# Fitting antibody loops to ribonuclease P protein component 2

How can an antibody grip a surface where exposed leucines lie among acidic side chains and open backbone groups? It must cover the hydrophobic parts while leaving polar groups with partners or access to water. That is the problem posed by this site on ribonuclease P protein component 2 from the DPANN group.

Target: MKIKPMLPSLKEKKRYISFEIVSKEKFSADETAEAVNSSVLELLGTLETGKAGILFLKDKFQNNAGVVKTGHRYVDKVRTALALIKNIDNRDVVFRTRIVSGTLKKAINKFNEIKRTER

Starting antibody Fv: VH: QVQLVQSGPEVKKPGASVKVSCKASGYTSNVRPISWVRQAPGQGLEWLGWIFLNRGNTNYAQKFQGRVTMTTDTSTSTASMELRSLRSDDTAVYYCARTIPYLDGPGPAGIKWYSAPWGQGTLVTVSS VL: DIQMTQSPVSLSASVGDRVTITCRASQSIGNGLNWYQQKPGRAPKLLIYYASNLQTGGPSRFSGRGSETEFSLTISSLQPEDFATYYCQQGIGDSSTFGQGTKLEIK

Modelled complex:
Amino acid sequence: MKIKPMLPSLKEKKRYISFEIVSKEKFSADETAEAVNSSVLELLGTLETGKAGILFLKDKFQNNAGVVKTGHRYVDKVRTALALIKNIDNRDVVFRTRIVSGTLKKAINKFNEIKRTER
Amino acid sequence: QVQLVQSGPEVKKPGASVKVSCKASGYTSNVRPISWVRQAPGQGLEWLGWIFLNRGNTNYAQKFQGRVTMTTDTSTSTASMELRSLRSDDTAVYYCARTIPYLDGPGPAGIKWYSAPWGQGTLVTVSS
Amino acid sequence: DIQMTQSPVSLSASVGDRVTITCRASQSIGNGLNWYQQKPGRAPKLLIYYASNLQTGGPSRFSGRGSETEFSLTISSLQPEDFATYYCQQGIGDSSTFGQGTKLEIK
């Protein structure tokens, strides 16, 4: 009977939250990141935010759609923080989660699927 | 064009309390927190804490725990800071500042922030 | 608390000089270091955020570098309007501290 290997992994399991901003206005990556980062920090506080390992992927933000990376245990809390954003500088917004995925590729592919459904 | 406009100067006796207000004008996002920083005459800058305008969540510097209370009024985009049990060494200019957080992964260094713009400052003088 | 030590406390320099101000953190802060400029009788003004990012509209003669515990602010060619006190600030996590300030005087 062999001893199970020690689990040496220090890798945190990650999730990618793909979202869209429903608004007539177009928003920049920078102002969106500021709103998202502030809402997450407000809802989770500093301790939980530090554990969640939040990263707004600015280079994946376009056409009011983007991706936030988080630790897997914090997905629902981060989605809640997105939903709590009601405006960006007095311009009304609704954040909607599109997909949650373990890989960035799958999170991005949801945008492509939305464009194709207009066949 | 965000501007932060603070209440006027205050003169207080030791043992009293003071409340300084800070109103945001122009466009503003209520998700961005407001920090409070003070500067005694001829001295450096000292951070007191921050408050989020939407829900009133606070984070106080340890030195001021128990003496400071920060509050918000979201209908007027106003943050306020109250300092109690004043001493002569609380004489300072008190600034509010809009604070911009950036989240960049895990741990304390993954929560970063800076402050811009700053209010004009409110002189609080504590003298007997 | 993370202590921030600025050096020098004051310095005098001439218009056109290159000046460097340093800031040391008592423990690693990543790039969570900001620089503020304060002129007499005025509020501090953000100059550099996250060690090296010049605030929009700031003069290009200002630059910042460093990471972890060692940081510097450089003015490549000092101008008369740069007479001010400069503060570094660590802005990470749930607390903040400022350096004691560097007063820059123009000869």
């Amino acid at each position: 009977m062999k001893i199970k290997p020690m689990l040496p992994s220090l890798k945190e399991k990650k999730r990618y939250i793909s979202f869209e901003i429903v608004s007539k206005e177009k928003f920049s990556a920078d102002e969106t990141a500021e709103a998202v980062n502030s809402s997450v920090l407000e809802l989770l506080g500093t301790l939980e935010t530090g554990k969640a390992g939040i990263l707004f992927l600015k280079d994946k933000f376009q056409n009011n759609a983007g991706v936030v990376k988080t630790g897997h245990r914090y997905v629902d809390k981060v989605r809640t923080a997105l939903a709590l954003i009601k405006n960006i500088d007095n311009r009304d917004v609704v954040f909607r989660t599109r997909i949650v995925s373990g890989t960035l590729k799958k999170a991005i592919n949801k945008f492509n699927e939305i464009k194709r459904t207009e066949r | 064009q965000v501007q932060l406009v603070q209440s006027g100067p205050e003169v207080k006796k030791p043992g009293a309390s003071v409340k300084v207000s800070c109103k945001a004008s122009g466009y503003t996002s209520n998700v961005r927190p407001i920090s409070w920083v003070r500067q005694a005459p001829g001295q450096g800058l000292e951070w007191l804490g921050w408050i989020f305008l939407n829900r009133g969540n606070t984070n106080y510097a340890q030195k001021f725990q128990g003496r400071v209370t920060m509050t918000t009024d979201t209908s007027t985009s106003t943050a306020s800071m109250e300092l109690r049990s004043l001493r002569s060494d609380d004489t300072a200019v008190y600034y509010c500042a809009r604070t911009i957080p950036y989240l960049d992964g895990p741990g304390p260094a993954g929560i970063k922030w800076y402050s811009a713009p700053w209010g004009q400052g409110t002189l609080v003088t504590v003298s007997s | 608390d993370i202590q921030m030590t600025q050096s020098p406390v004051s310095l005098s320099a001439s218009v056109g000089d290159r000046v460097t101000i340093t800031c040391r953190a008592s423990q690693s802060i990543g790039n969570g270091l900001n620089w503020y400029q304060q002129k007499p009788g005025r509020a501090p003004k953000l100059l550099i955020y996250y060690a090296s990012n010049l605030q929009t509209g700031g003069p290009s003669r200002f630059s910042g570098r460093g990471s972890e515990t060692e940081f510097s602010l450089t003015i490549s060619s000092l101008q008369p309007e740069d007479f001010a006190t400069y503060y570094c600030q660590q802005g990470i996590g749930d607390s903040s501290t400022f350096g004691q300030g560097t007063k820059l005087e123009i000869k």

Binding has not been measured, and every structure and outcome here is a computed prediction. Numbering is sequential along each chain. Antibody residues carry VH or VL, and all other named residues are the target's.

At the start, CDR-H1 reaches the target's helical Glu34 and Ser38 and its loop residue Asp89. CDR-H2 covers Leu41 and Glu42, CDR-H3 stretches from Glu34 to the loop at Ile54, and CDR-L3 meets Thr46. Each trial makes replacements in the template, meaning the best design so far, and is compared with it.

## Trial 1: VH R32K + W113Y + Y114Q

Q: What follows from lysine in CDR-H1 together with smaller replacements for two CDR-H3 aromatics?

A: The modelled interface improves, and this becomes the template. VH Lys32 keeps arginine's salt bridge to Glu34 but drops the one to Asp89. VH position 113 has no steady contact either way, and VH position 114 loses a faint touch on Glu34. These contacts do not explain the gain, and no single replacement can be credited.

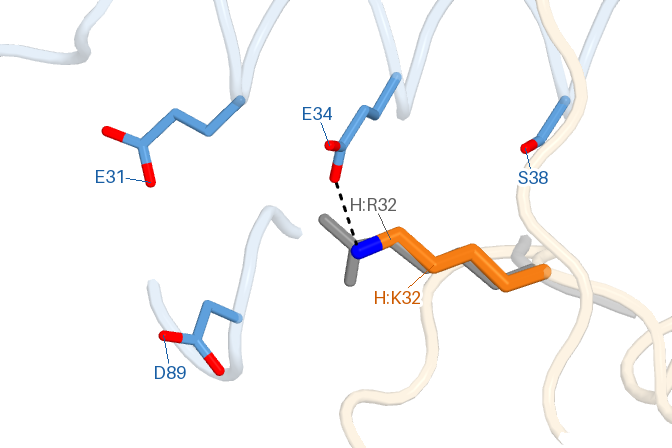
VH R32K, with the old side chain gray, the new one orange, and target Glu31, Glu34, Ser38 and Asp89 blue. Each close-up shows one of several predicted models, with close polar atoms joined by dashes; the discussion ignores those that don't recur across predictions.

## Trial 2: VH V31T + F52L + D104T

Q: What about threonines in CDR-H1 and CDR-H3, with leucine for a CDR-H2 phenylalanine?

A: Predicted affinity decreases sharply. VH Thr31 only grazes Ser38, where valine fits snugly. VH Leu52 retains Glu42 but loses Leu41, which also exchanges its contact with VH Ile111 for one with VH Tyr113. VH position 104 still skims Ile54 and Leu55. Poorer cover of Leu41 may contribute.

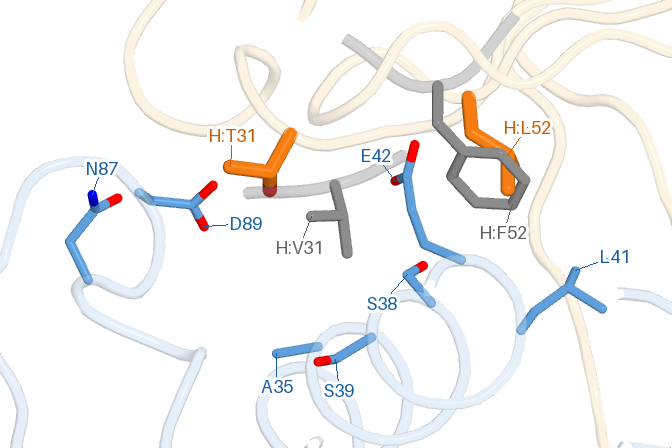
VH V31T + F52L near target Ser38, Leu41 and Glu42.

## Trial 3: VH F52L

Q: How does that leucine fare alone?

A: It is predicted to diminish binding, though less than the combination. Again both VH position 52 and VH Ile111 lose Leu41. Leucine is hydrophobic too, so the ring's reach and flat face probably matter.

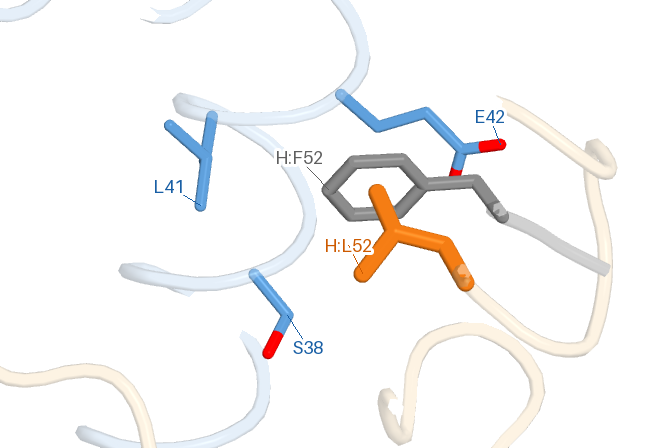
VH F52L beside target Ser38, Leu41 and Glu42.

## Trial 4: VH G107Q

Q: What happens when this CDR-H3 glycine becomes glutamine?

A: The modelled interface deteriorates. A main-chain hydrogen bond between VH Gly107 and Gly50 gives way to a glancing contact. Glycine allows unusual backbone angles, which may help this template place its loop.

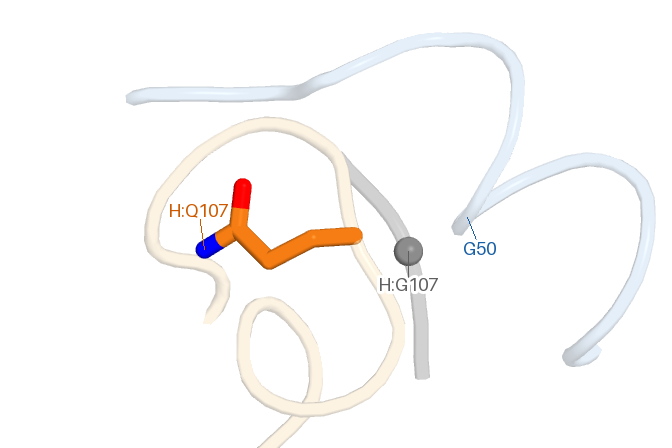
VH G107Q with target Gly50.

## Trial 5: VL G93H

Q: And if a CDR-L3 glycine becomes histidine?

A: Predicted affinity stays about level, so the template stands. VL His93 rests against Thr46, which glycine hardly reaches. An added contact need not bring an advantage.

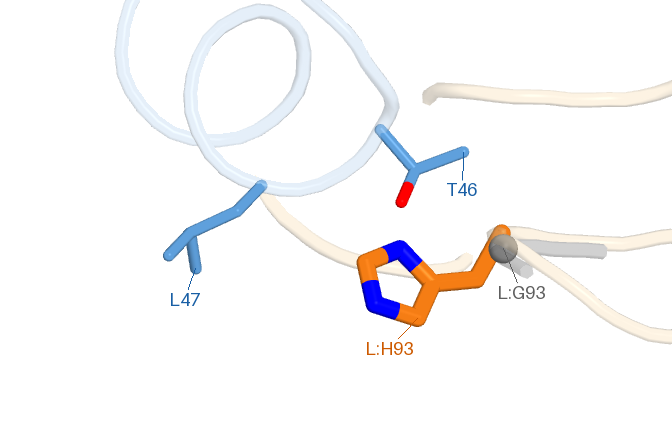
VL G93H beside target Thr46 and Leu47.

## Trial 6: VH F52W

Q: How does a larger aromatic ring do in CDR-H2?

A: Predicted affinity decreases. VH Trp52 keeps Leu41 and Glu42 and adds Ser38, while VH Thr28 gains a hydrogen bond to Asn90, so the contacts alone do not explain the loss. With leucine and tryptophan both falling short, the site seems to prefer phenylalanine's size and shape.

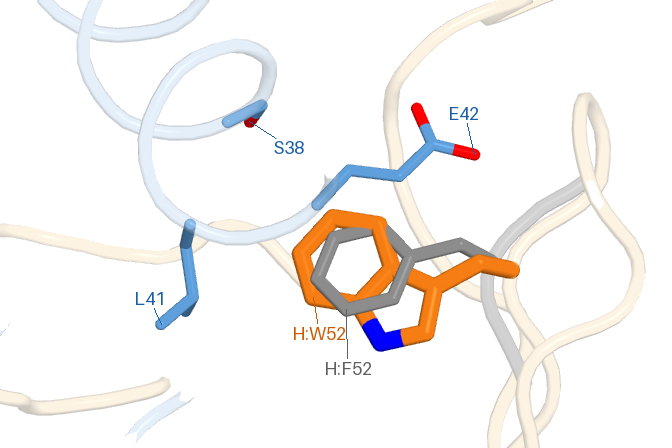
VH F52W against target Ser38, Leu41 and Glu42.

## Trial 7: VH G105F

Q: What does phenylalanine do in place of another CDR-H3 glycine?

A: The modelled interface deteriorates greatly. The backbone hydrogen bond from VH Gly105 to Ile54 disappears, and the new ring merely brushes Gly53. Its bulk probably keeps the two backbones from lying close together.

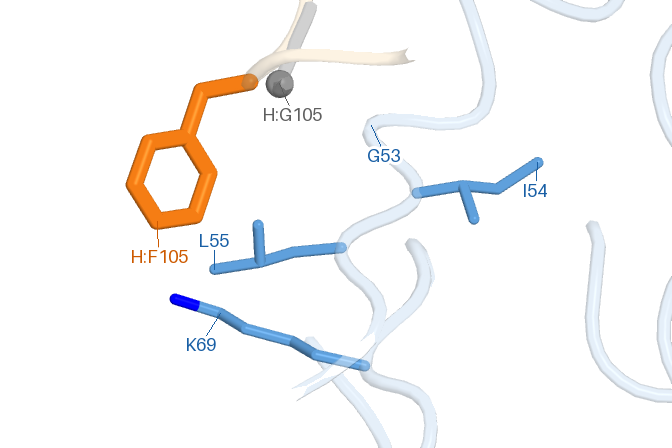
VH G105F among target Gly53, Ile54, Leu55 and Lys69.

## Trial 8: VH S29L

Q: Does leucine suit the place of a CDR-H1 serine?

A: The replacement is predicted to diminish binding. A marginal contact with Asn87 becomes an equally marginal one with Asp89, while VH Asn57 settles against Glu42. Leucine's side chain cannot hydrogen-bond, which may make it a poor match for this polar target loop.

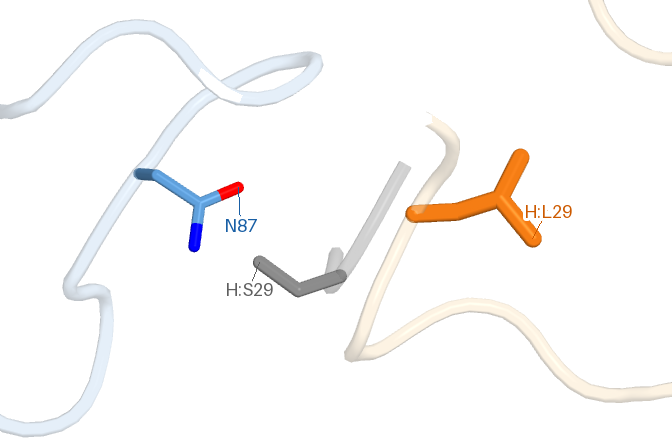
VH S29L near target Asn87.

## Trial 9: VH P33I

Q: What comes of exchanging a CDR-H1 proline for isoleucine?

A: Predicted affinity increases, and the replacement joins the template. Proline has no stable target contact, whereas VH Ile33 lightly touches Ser38 and Leu41. Around it, VH Lys32 leaves Glu34 for Ser38, VH Arg98 takes over the salt bridge to Glu34, and VH Asn54 hydrogen-bonds to Glu42. The benefit looks largely indirect, perhaps because removing proline's backbone constraint lets the loops resettle.

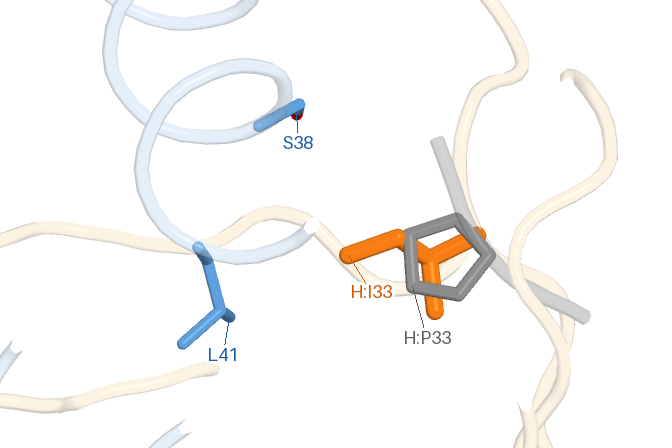
VH P33I with target Ser38 and Leu41.

## Trial 10: VH Y27R + N57Y + N59L

Q: What if CDR-H1 gains a positive charge while two CDR-H2 asparagines become more hydrophobic?

A: The modelled interface is about as good as before, and none is kept. VH Arg27 forms a salt bridge with Asp89, which tyrosine only grazes. VH Tyr57 leans on Glu42 but gives up a hydrogen bond to its backbone, and VH position 59 remains at the fringe of Thr46. Gains and losses may cancel.

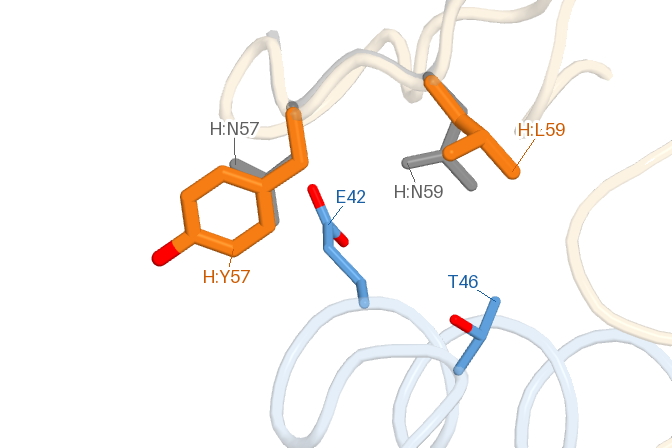
VH N57Y + N59L near target Glu42 and Thr46.

## Trial 11: VH P101T

Q: How does threonine compare with proline at this CDR-H3 position?

A: Predicted affinity decreases. VH Pro101 nestles against Asn37 and Ser38, while threonine lies against Leu41 instead. Proline's ring may both fit this turn of the helix and steady the antibody loop.

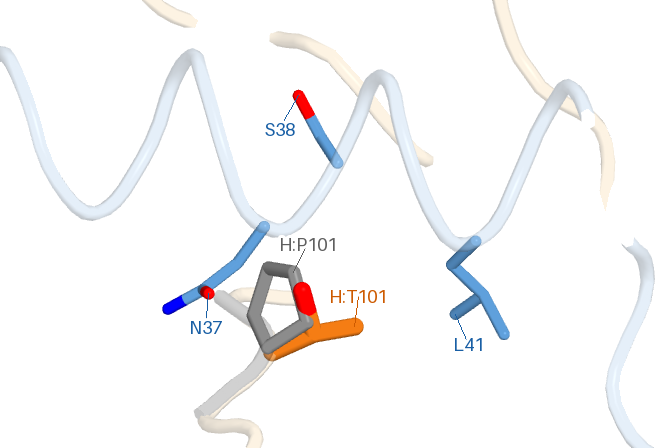
VH P101T beside target Asn37, Ser38 and Leu41.

## Trial 12: VH P101L

Q: And a larger, hydrophobic leucine at the same position?

A: The modelled interface deteriorates here too. VH Leu101 keeps Asn37 and reaches Leu41 but loses close contact with Ser38, and VH Ile100 slips from Glu34. Both replacements trade Ser38 for Leu41, suggesting that proline's shape matters more than polarity.

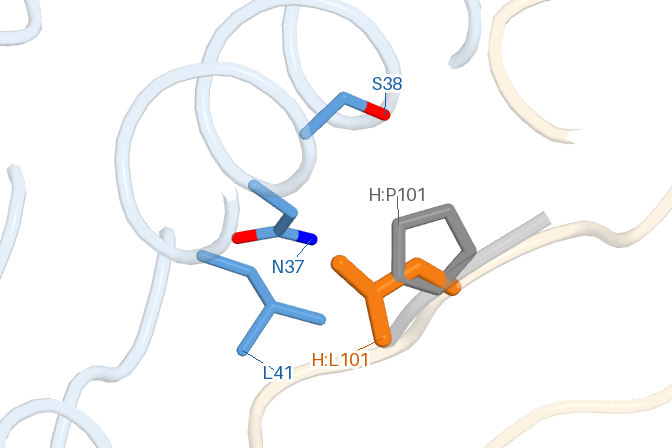
VH P101L beside target Asn37, Ser38 and Leu41.

## Trial 13: VH K32R

Q: What happens when the original arginine returns to CDR-H1?

A: It is predicted to boost binding and enters the template. VH Arg32 keeps lysine's contact with Ser38, adds Ala35 and hydrogen-bonds to the Asn87 backbone. The backbones of VH Gly26 and VH Thr28 now bond to Asn90, and VH Ser29 closes on Asn87, although VH Asn54 loses its bond to Glu42. With VH Arg98 now serving Glu34, the long side chain of VH Arg32 seems free to link the target's helix and loop.

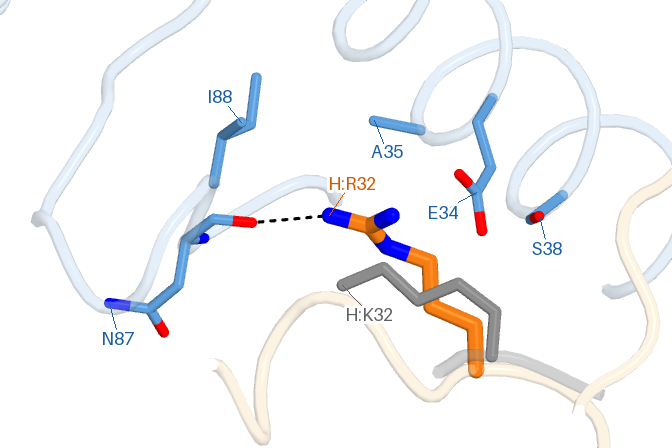
VH K32R among target Glu34, Ala35, Ser38, Asn87 and Ile88.

## Trial 14: VH S29N + R32G + P101S

Q: What results from asparagine and glycine in CDR-H1, combined with serine in CDR-H3?

A: Predicted affinity decreases steeply, and the antibody shifts on the target. VH Asn29 has only a backbone hydrogen bond to Asp89 in place of serine's network with Asn87, Asp89 and Asn90. VH Gly32 scarcely reaches Ser38, and VH Ser101 only skims the helix. Neighbouring CDR-H1 contacts with Asp89 and Asn90 also go, though VH Val31 gains Ala35 and VH Arg55 bonds to Ser39. The loss cannot be assigned to one replacement.

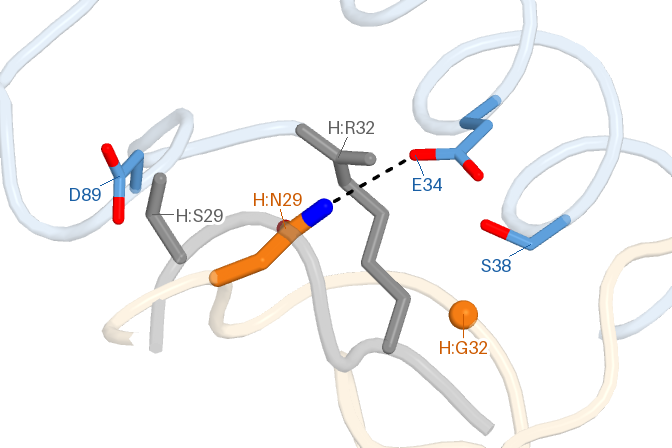
VH S29N + R32G near target Glu34, Ser38 and Asp89, with the old antibody laid onto the new pose.

## Trial 15: VH Y27E + R98K + G105A

Q: How does a negative charge in CDR-H1 fare alongside lysine and alanine in CDR-H3?

A: Predicted affinity is essentially unchanged, and the template stays. VH Glu27 keeps tyrosine's contact with Asp89, loses Asn90 and sits near the like charges of Glu31 and Asp89. VH Lys98 preserves the Glu34 salt bridge. VH Ala105 loses glycine's backbone bond to Ile54, while VH Pro101 gains Leu41. The contacts do not readily explain this tolerance, but it suggests that the cost of VH G105F involves bulk beyond the lost bond.

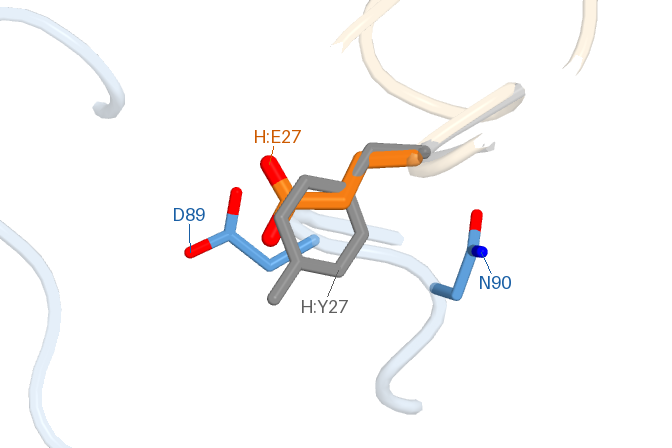
VH Y27E beside target Asp89 and Asn90.

## Trial 16: VH G107K

Q: What does lysine do at the CDR-H3 position tried earlier with glutamine?

A: The modelled interface holds roughly steady, and glycine is retained. VH Lys107 loses the backbone bond to Gly50 and finds no lasting target contact. Glutamine loses the same bond, so that alone cannot explain its penalty. Either the side chain or the changed template could account for the difference.

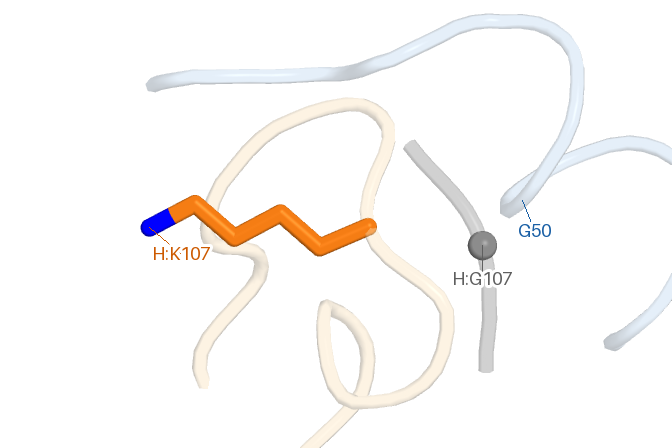
VH G107K with target Gly50.

## Trial 17: VH S29T

Q: What is the effect of adding a methyl group to this CDR-H1 serine?

A: Predicted binding is much the same, so serine stays. VH Thr29 still meets Asn87 and hydrogen-bonds to Asn90, fitting closer against the latter while losing the bond to the Asp89 backbone. Keeping a hydroxyl on a small side chain probably preserves most of serine's role.

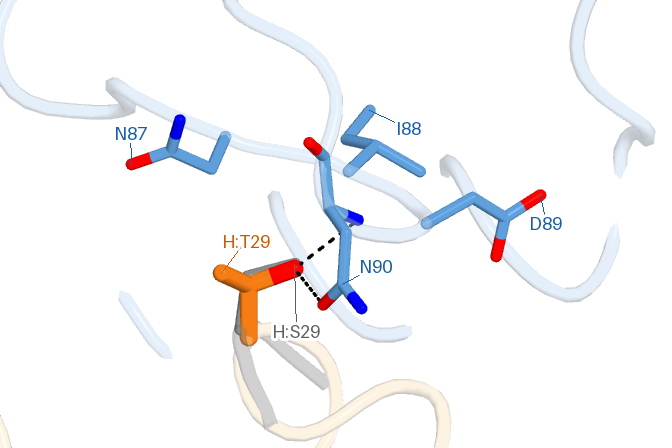
VH S29T along target Asn87, Ile88, Asp89 and Asn90.

## The resulting design

The best design is the template from trial 13, which differs from the start by VH P33I + W113Y + Y114Q. Its modelled interface is greatly improved over the start and is predicted with confidence.

Final antibody Fv: VH: QVQLVQSGPEVKKPGASVKVSCKASGYTSNVRIISWVRQAPGQGLEWLGWIFLNRGNTNYAQKFQGRVTMTTDTSTSTASMELRSLRSDDTAVYYCARTIPYLDGPGPAGIKYQSAPWGQGTLVTVSS VL: DIQMTQSPVSLSASVGDRVTITCRASQSIGNGLNWYQQKPGRAPKLLIYYASNLQTGGPSRFSGRGSETEFSLTISSLQPEDFATYYCQQGIGDSSTFGQGTKLEIK

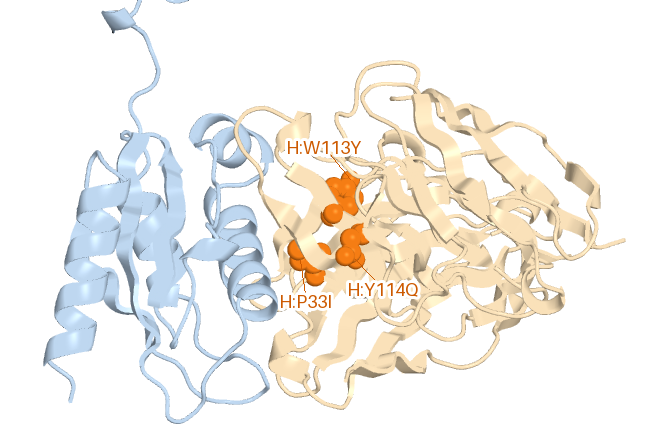
The whole final complex, with the target pale blue, the antibody pale orange and the side chains that differ from the start as orange spheres.

## What this target wants from a binder

Along the target's helical surface, the predictions favor closely fitted hydrophobic side chains: VH Trp50, VH Phe52 and VH Ile111 around Leu41, VH Pro101 against Asn37 and Ser38, and VH Leu103 at Val40, Thr49 and Ile54. Of these, only the phenylalanine and proline are varied, and each outperforms the alternatives tried. Isoleucine is preferred to proline at VH position 33, apparently through its effect on neighbours.

For the polar parts, they favor arginine at VH position 32 once VH Ile33 is present, and serine or threonine at VH position 29 to hydrogen-bond with the Asn87 to Asn90 loop. Either arginine or lysine at VH position 98 pairs with Glu34.

The predictions argue against bulk at VH position 105, where CDR-H3 meets the Ile54 backbone, and against leucine at VH position 29. Glycine is the cautious choice at VH position 107, although lysine is tolerated. A larger side chain that adds contacts, as at VH position 52 or VL position 93, is not enough to raise predicted affinity.